Q: Let's take a nanobody aimed at methylated-DNA–protein-cysteine methyltransferase, an enzyme that repairs alkylated DNA by moving the alkyl group onto one of its own cysteines. Residues are counted straight along each chain as shown, not by an antibody numbering scheme.
Target sequence: MFLTRLDSPIGRLELVGDEVAVTALTIERDGVLPHDGEPERSNDVLDAACEQLVEYFAGTRTEFDVPVRLVGTPFQRAVWGELERLGWGEATSYGALAAAVGRPGSARAIGGAVGANPVPIIVGCHRVLASDGRITGYSGGEGIPTKLWLLGHERIGFAA
Starting nanobody sequence: QVQLVESGGGLVQAGGSLRLSCAASGSVFSITLAGWYRQAPGKQRELVAVILDTGITYYADSVEGRSTISSDNAKNTVYLQLSSLKPEDTAVYYCNAYIPTSPDSFRAYNYWGQGTQVTVSS

Predicted structure:
């Protein structure tokens, strides 16, 4: 297991990877990360991911070019694959995602898969809104405030 | 060390209003993101409102239309105006803020206040 940490405007980030890909990204909550106390052991993939995240937070990068490995059920991987199609400043809805993966009407199941995204920020689960444009939740960091920061950073509008 | 101190709570009759304040003290250069939360006895803490340094605001459904979050950057203070208060708004209200470690720091720490009690009588 390769492990590194990165400072950010939304708290510390923890990146976990294997030899060739990022496998997890966690945004700290209440000052806590899953592997706090474990020594960092980075590699070329995590170093590249960190450099790109620094550029992303500085506003000079809008796309990530780093391999990710998203482990999950076939349904989860299909949803996360659709999230990977979203770019900076783009949004979608839970309903649109449901249709895109061939399961119209499954917005609740989509919400579960979106929230289980192992590599947030790089895989843009924060770009998913309700069909009316409202924010209904976020599983990363401090929750909705973290999502609001990411949406504002990417200039994605949402309904009050 | 940065500290957040809430004030402005108290006992109020239903239909009344209160203005809560959250003052940040210590080495504070800016507040980039702040929020108000509340927790009733035996319940989980819930989000009430958020304000970003960009002016973007967010309100939970339970207080939408009855609350206004604002900030005064010169005083490093965040406010929550609550109106049309209901008994179900009774809770301890906590403020939360992201504050950069220095003027040039890319990192911000998340701080919590100690809370202020709001009690709404019927």
How does the starting design sit on the target?

A: First, a caution: the structures and the effects on binding discussed here all come from computer models, not from measurements, so whether any of these designs really binds is unknown. In the predicted complex, the middle of the interface is greasy. L33 in CDR1, L47 in the framework, and V50, L52 and Y58 in and around CDR2 cover a target patch made of I144, P145, L148 and W149, with Y58 also reaching I135. I56 in CDR2 sits against F158. Charges lie around this patch: D61 and E64 both form salt bridges with the target's R134. CDR3 covers another stretch of the target. There Y98 rests on I10 and E142, F106 on P9, F57 and A58, and R107 forms a salt bridge with D7 while lying close to the like-charged R12. A108 pairs backbone to backbone with S8, and W112 hydrogen-bonds to D30.

Q: Start with N110D, in CDR3. What is N110 doing, and what does an acid do there?

A: N110 makes only slight contact with the target's E142. The mutation is strongly disfavored by the calculation, so the starting design remains the running best. D110 sits near E142, and two negative charges side by side probably repel each other. Y98 also loses its packing on E142, and R107 its contact with R12.

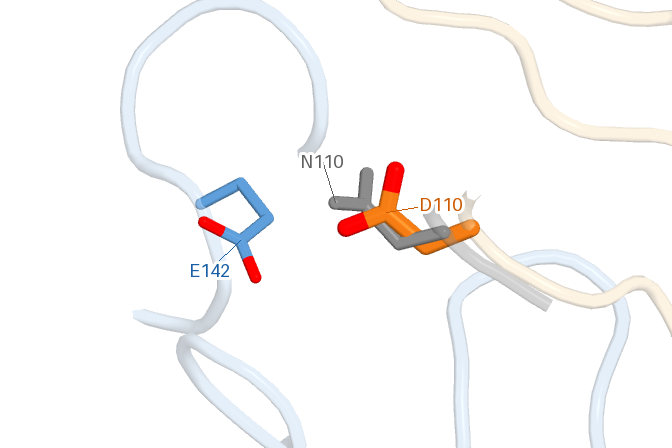
N110D in close-up, with the old side chain in gray, the new one in orange and the target's E142 in blue. Here and below, any dashes link polar atoms that lie close in one sampled model; the discussion ignores those that don't recur across predictions.

Q: Now a double variant of the starting design: L33P in CDR1 with F106I in CDR3. What do these two residues hold?

A: L33 packs against P145 and W149, in the greasy center. F106 covers P9, F57 and A58. Together the mutations are predicted to be very harmful, and the running best is unchanged. The model no longer settles on a confident way for the nanobody to sit, so there are no new contacts to read. Proline's rigidity and the smaller side chain at 106 could each contribute, but the pair can't be separated here.

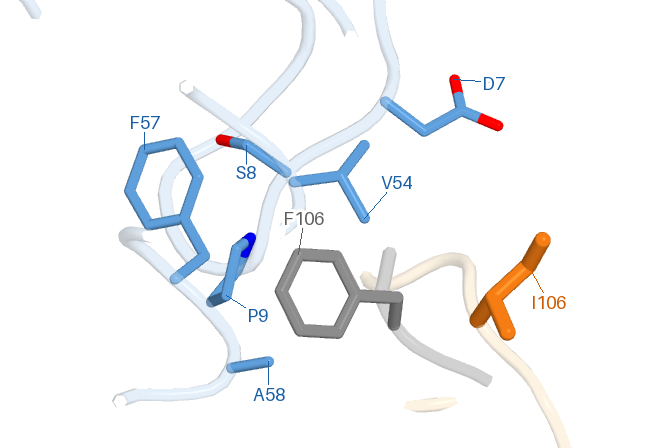
F106I in close-up, the variant laid onto the earlier design's pose, near the target's D7, S8, P9, V54, F57 and A58.

Q: Next, Y58V in CDR2 and N110V in CDR3, again made together on the starting design. What is at stake?

A: Y58 is a broad contact, lying across I135, I144 and L148, while N110 only grazes E142. This variant is expected to hurt badly, and it is not carried forward. Once more the predicted placement is too uncertain to interpret. Valine is much smaller than tyrosine and would cover less of that patch, which may be part of the reason, though N110V changed at the same time.

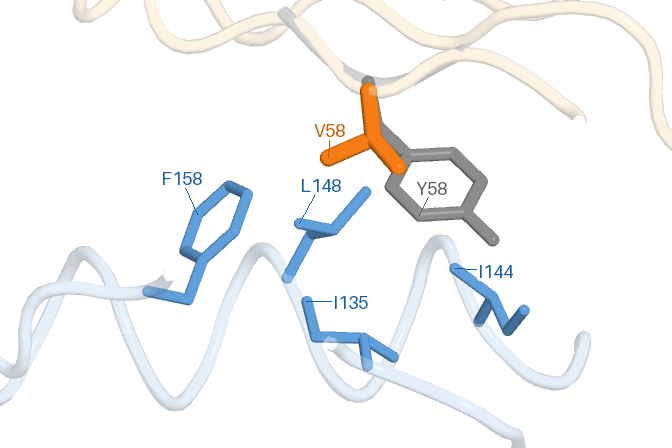
Y58V in close-up, the variant laid onto the earlier design's pose, near the target's I135, I144, L148 and F158.

Q: What about T32V in CDR1 with F106N in CDR3?

A: T32 has no lasting contact with the target, whereas F106 packs on P9, F57 and A58. The pair is favored by the calculation, a plain gain, and this variant becomes the running best. V32 now lightly touches P9 and W149. N106 gives up the aromatic packing, but its backbone pairs with the backbone of S8, and N110 gains a hydrogen bond to E142. These new polar contacts may make up for the lost packing; how much each mutation contributes is unknown.

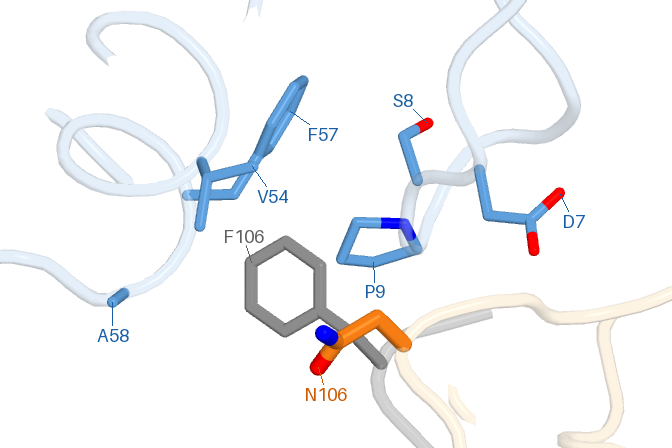
F106N in close-up, with the target's D7, S8, P9, V54, F57 and A58.

Q: With V32 and N106 in place, try L33F together with N106F, which puts the phenylalanine back at 106. What happens?

A: Before the change, L33 packs on P145 and W149, and N106 holds S8 through its backbone. The double variant is predicted to be harmful, clearly though not drastically, so the running best stays. F33 now lies on P145 and E142, no longer on W149, and L47 loses P145. F106 touches plenty: D7, S8, P9 and F57. More contact at 106 therefore doesn't bring a better prediction. The bulkier ring at 33 may crowd its neighbors, but the two effects are not separated.

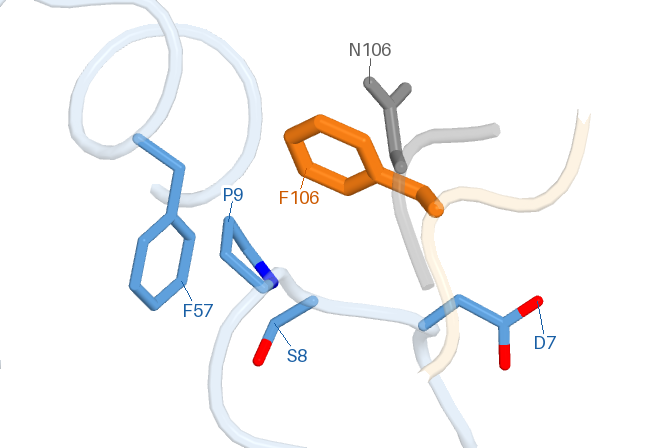
N106F in close-up, with the target's D7, S8, P9 and F57.

Q: Y98F in CDR3 removes only a hydroxyl group. Does the running best need it?

A: Y98 packs on I10 and E142 and also hydrogen-bonds to E142. The mutation is predicted to be harmless, with no real change either way, and the running best is kept. F98 still packs on I10 and E142 but can't make the hydrogen bond. The likely reading is that the ring's packing survives and the hydroxyl adds little.

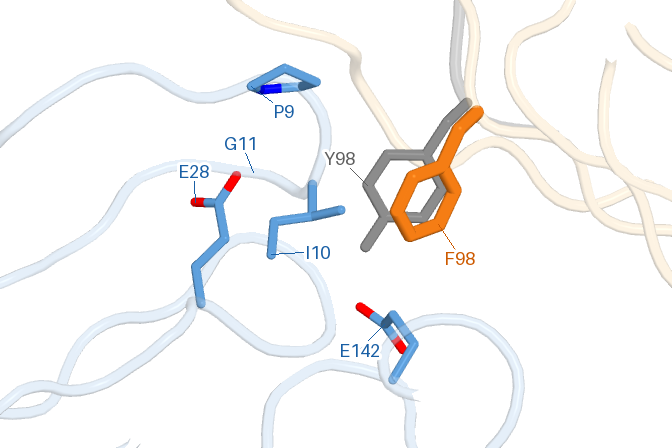
Y98F in close-up, with the target's P9, I10, G11, E28 and E142.

Q: And I56L in CDR2, one greasy side chain for another of the same size?

A: I56 packs on F158. The calculation sees no meaningful difference, so I56 stays in the running best. L56 keeps F158 and adds L148, and L52 picks up W149. The swap preserves size and greasiness, which probably explains why so little changes, even with the extra contacts.

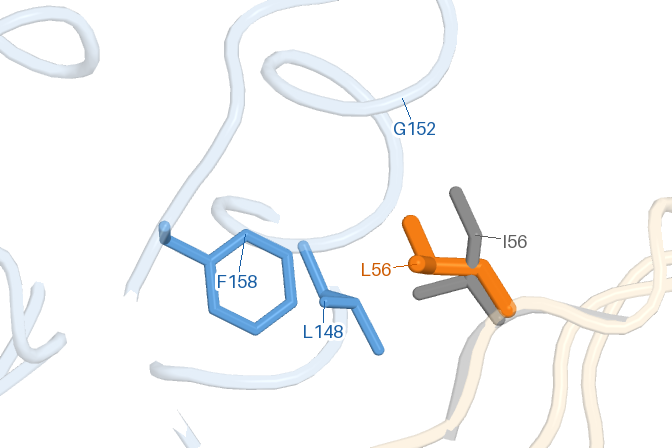
I56L in close-up, with the target's L148, G152 and F158.

Q: S102R places a positive charge in CDR3. Does S102 touch the target?

A: No, it has no steady contact there. The variant comes out level with the running best, which is left as it was. R102 doesn't reach the target either. Elsewhere, A108 gains packing on P9, while the N106 backbone pairing with S8 and the N110 hydrogen bond to E142 both disappear. Those shifts may roughly cancel out.

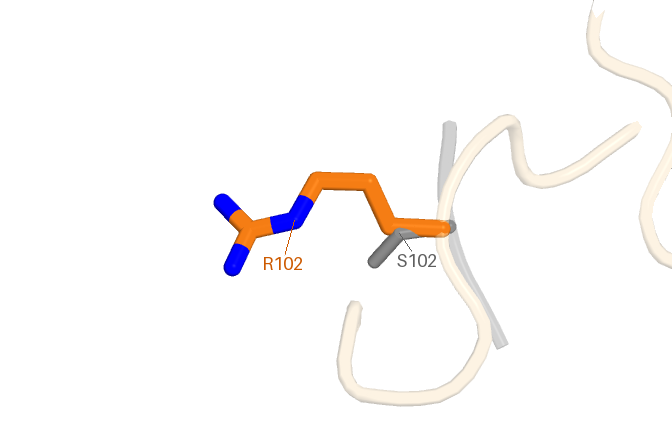
S102R in close-up, where no target residue is close enough to be drawn.

Q: Now Y58R with R107E, made together on the running best. What do the original residues do?

A: Y58 spreads over I135, I144 and L148. R107 packs on D7 and R12, with a salt bridge to D7 and an uncomfortable closeness to R12's like charge. The pair is strongly disfavored by the calculation, so neither mutation is kept. No dependable pose remains. A charged side chain suits the greasy patch under residue 58 poorly, and a glutamate at 107 would face D7 with the same charge; either or both could be to blame.

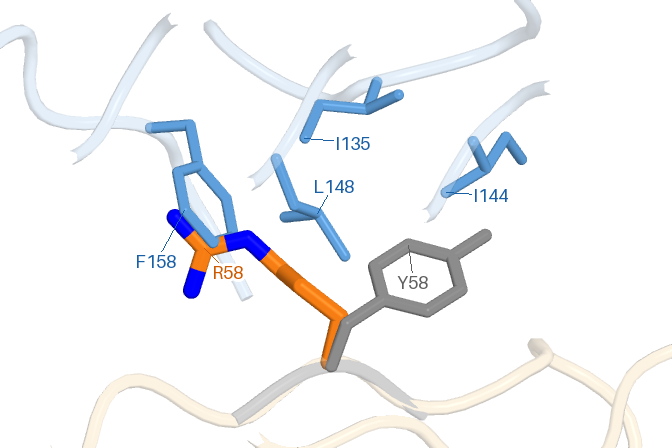
Y58R in close-up, the variant laid onto the earlier design's pose, near the target's I135, I144, L148 and F158.

Q: Another pair that includes position 107: I56Y with R107N. How does that compare?

A: The residues being replaced are I56, which packs on F158, and R107, with its salt bridge to D7. This variant too is expected to hurt severely, and the running best holds. The model again offers no trustworthy placement. Asparagine has no charge to pair with D7, which is a plausible part of the loss, but the larger side chain at 56 arrived in the same step.

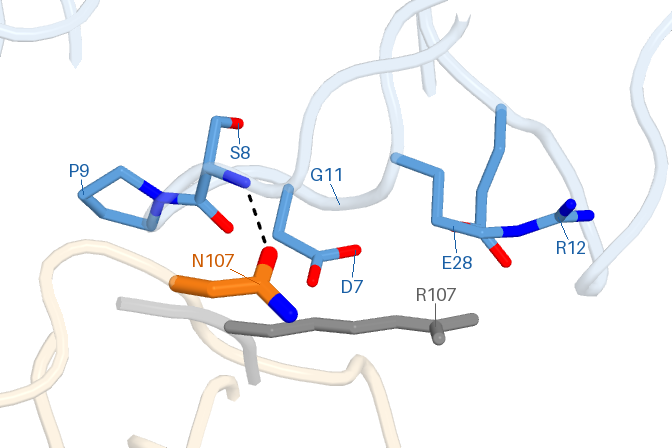
R107N in close-up, with the target's D7, S8, P9, G11, R12 and E28.

Q: P100R is also in CDR3. What does P100 contribute, and what does arginine do there?

A: P100 has no steady contact with the target. Even so, the mutation is predicted to be helpful, a plain step up, and R100 joins V32 and N106 in the running best. R100 doesn't touch the target either. Nearby, N106 now packs on S8 instead of pairing with it through the backbone, and A108 packs on P9. These small changes don't really explain the gain.

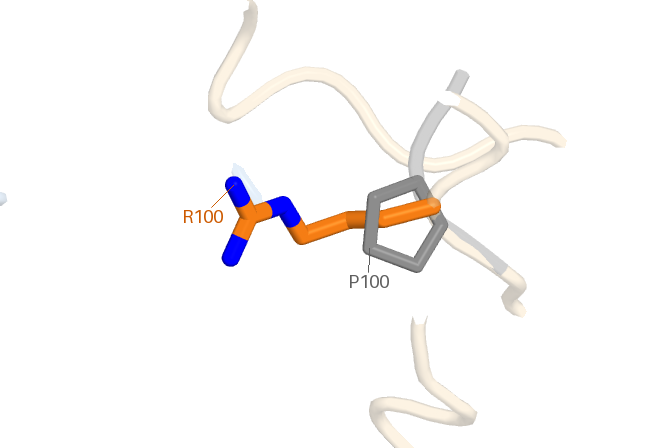
P100R in close-up, where no target residue is close enough to be drawn.

Q: On that new running best, F29Y in CDR1 adds a hydroxyl. Does F29 face the target?

A: It makes no steady contact with it. The mutation is predicted to be harmless and makes no real difference, so F29 remains. Y29 stays clear of the target as well. R107 gains a salt bridge with E28, yet the prediction barely moves, and the contacts don't say why.

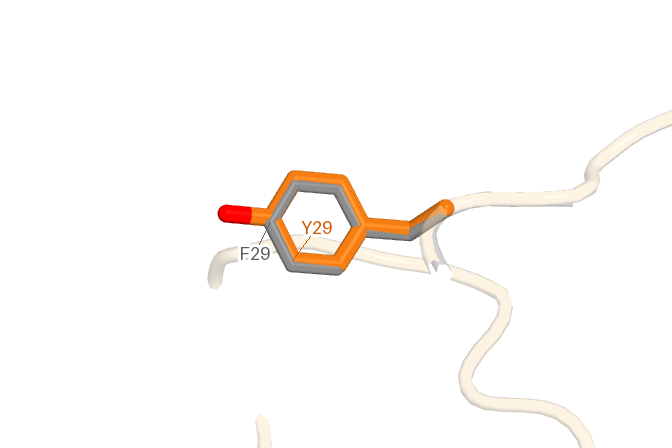
F29Y in close-up, where no target residue is close enough to be drawn.

Q: Take L52G in CDR2 and Y98N in CDR3 together. What do they replace?

A: L52 packs on L148, and Y98 packs on I10 and E142 with a hydrogen bond to E142. The calculation disfavors the pair by a wide margin, and the running best is untouched. The whole nanobody shifts on the target. G52 only brushes D7, while N98 packs on P9 and its side chain hydrogen-bonds to the backbone of F57. V32 gains P9, but I56 loses F158, R107 loses its salt bridge with D7, and A108 loses P9. Glycine has no side chain to fill the place of leucine, which may loosen the greasy center, though Y98N could share the blame.

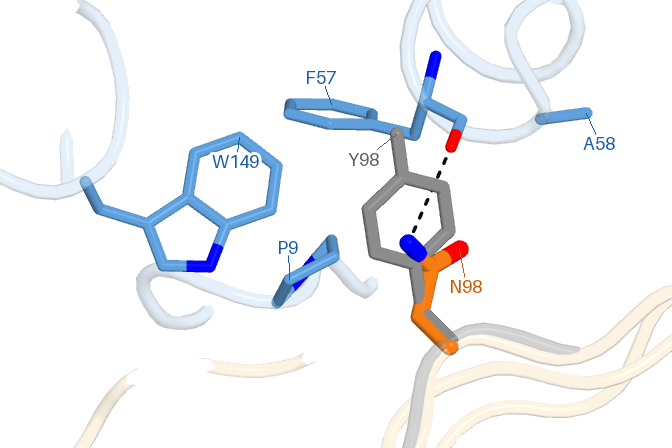
Y98N in close-up, the old binder laid onto the new pose, with the target's P9, F57, A58 and W149.

Q: Y98S appears next, with A108T beside it in CDR3. What changes?

A: Y98 has the contacts just described, and A108 pairs with S8 backbone to backbone while packing on P9. The double variant is predicted to be about equal to the running best, which stays in place. S98 loses its steady contact with the target. T108 keeps what A108 had and adds side-chain hydrogen bonds to the backbone of P9 and G11. E64 also regains a salt bridge with R134, and N110 trades its hydrogen bond to E142 for packing. The gains at 108 may offset the loss at 98.

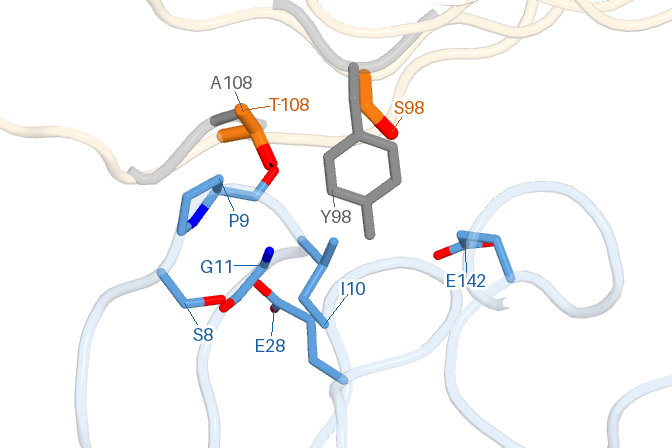
A108T and Y98S in close-up, with the target's S8, P9, I10, G11, E28 and E142.

Q: Finally, Y98W, a larger aromatic ring at the same place?

A: Y98 still packs on I10 and E142 and hydrogen-bonds to E142. The larger ring is neither favored nor disfavored to any real degree, so Y98 stays. W98 reaches further, over I10, E142, P145, T146 and W149, but L33 loses W149 and V50 loses P145. The big ring probably takes over surface that its neighbors were already covering.

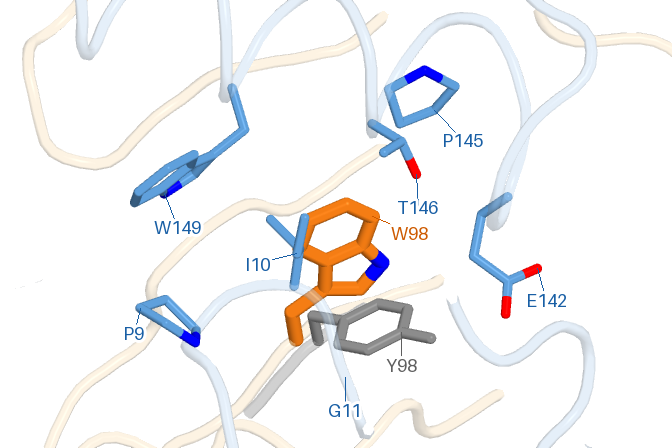
Y98W in close-up, with the target's P9, I10, G11, E142, P145, T146 and W149.

Q: So which design finishes as the overall best?

A: The one carrying T32V, P100R and F106N. It is predicted to bind far better than the starting design, and its modelled pose is confident.
Final nanobody sequence: QVQLVESGGGLVQAGGSLRLSCAASGSVFSIVLAGWYRQAPGKQRELVAVILDTGITYYADSVEGRSTISSDNAKNTVYLQLSSLKPEDTAVYYCNAYIRTSPDSNRAYNYWGQGTQVTVSS

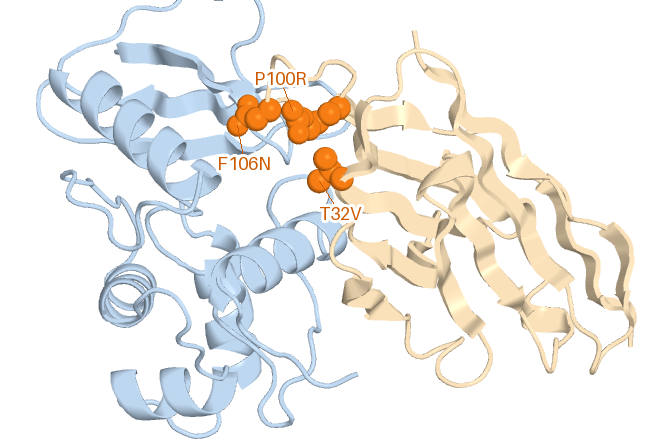
The whole final complex, with the target in pale blue, the binder in pale orange and the side chains that differ from the start as orange spheres.

Q: What, then, does this target seem to want from a binder?

A: The predictions favor a greasy center set against I144, P145, L148 and W149, supplied by L33, L47, V50, L52 and Y58. Variants that put proline or phenylalanine at 33, glycine at 52, or valine or arginine at 58 all fare worse, but each was paired with another mutation, so the case for any single position is suggestive. At 56, a medium-sized greasy side chain suits F158, and isoleucine and leucine do equally well.

Around that center, charge matters. Keeping R107 opposite D7 looks wise, since both replacements came with large predicted losses, though always in company. An acid at 110, beside E142, is the clearest thing to avoid, because that mutation was tested alone; the neutral asparagine is the better choice there. Position 98 is forgiving: tyrosine, phenylalanine and tryptophan come out level, and serine does too when T108 accompanies it.

At 106, asparagine belongs to the favored combination, and more packing from phenylalanine doesn't appear to pay. R100 is favored on its own without touching the target, a reminder that visible contacts don't account for every predicted gain.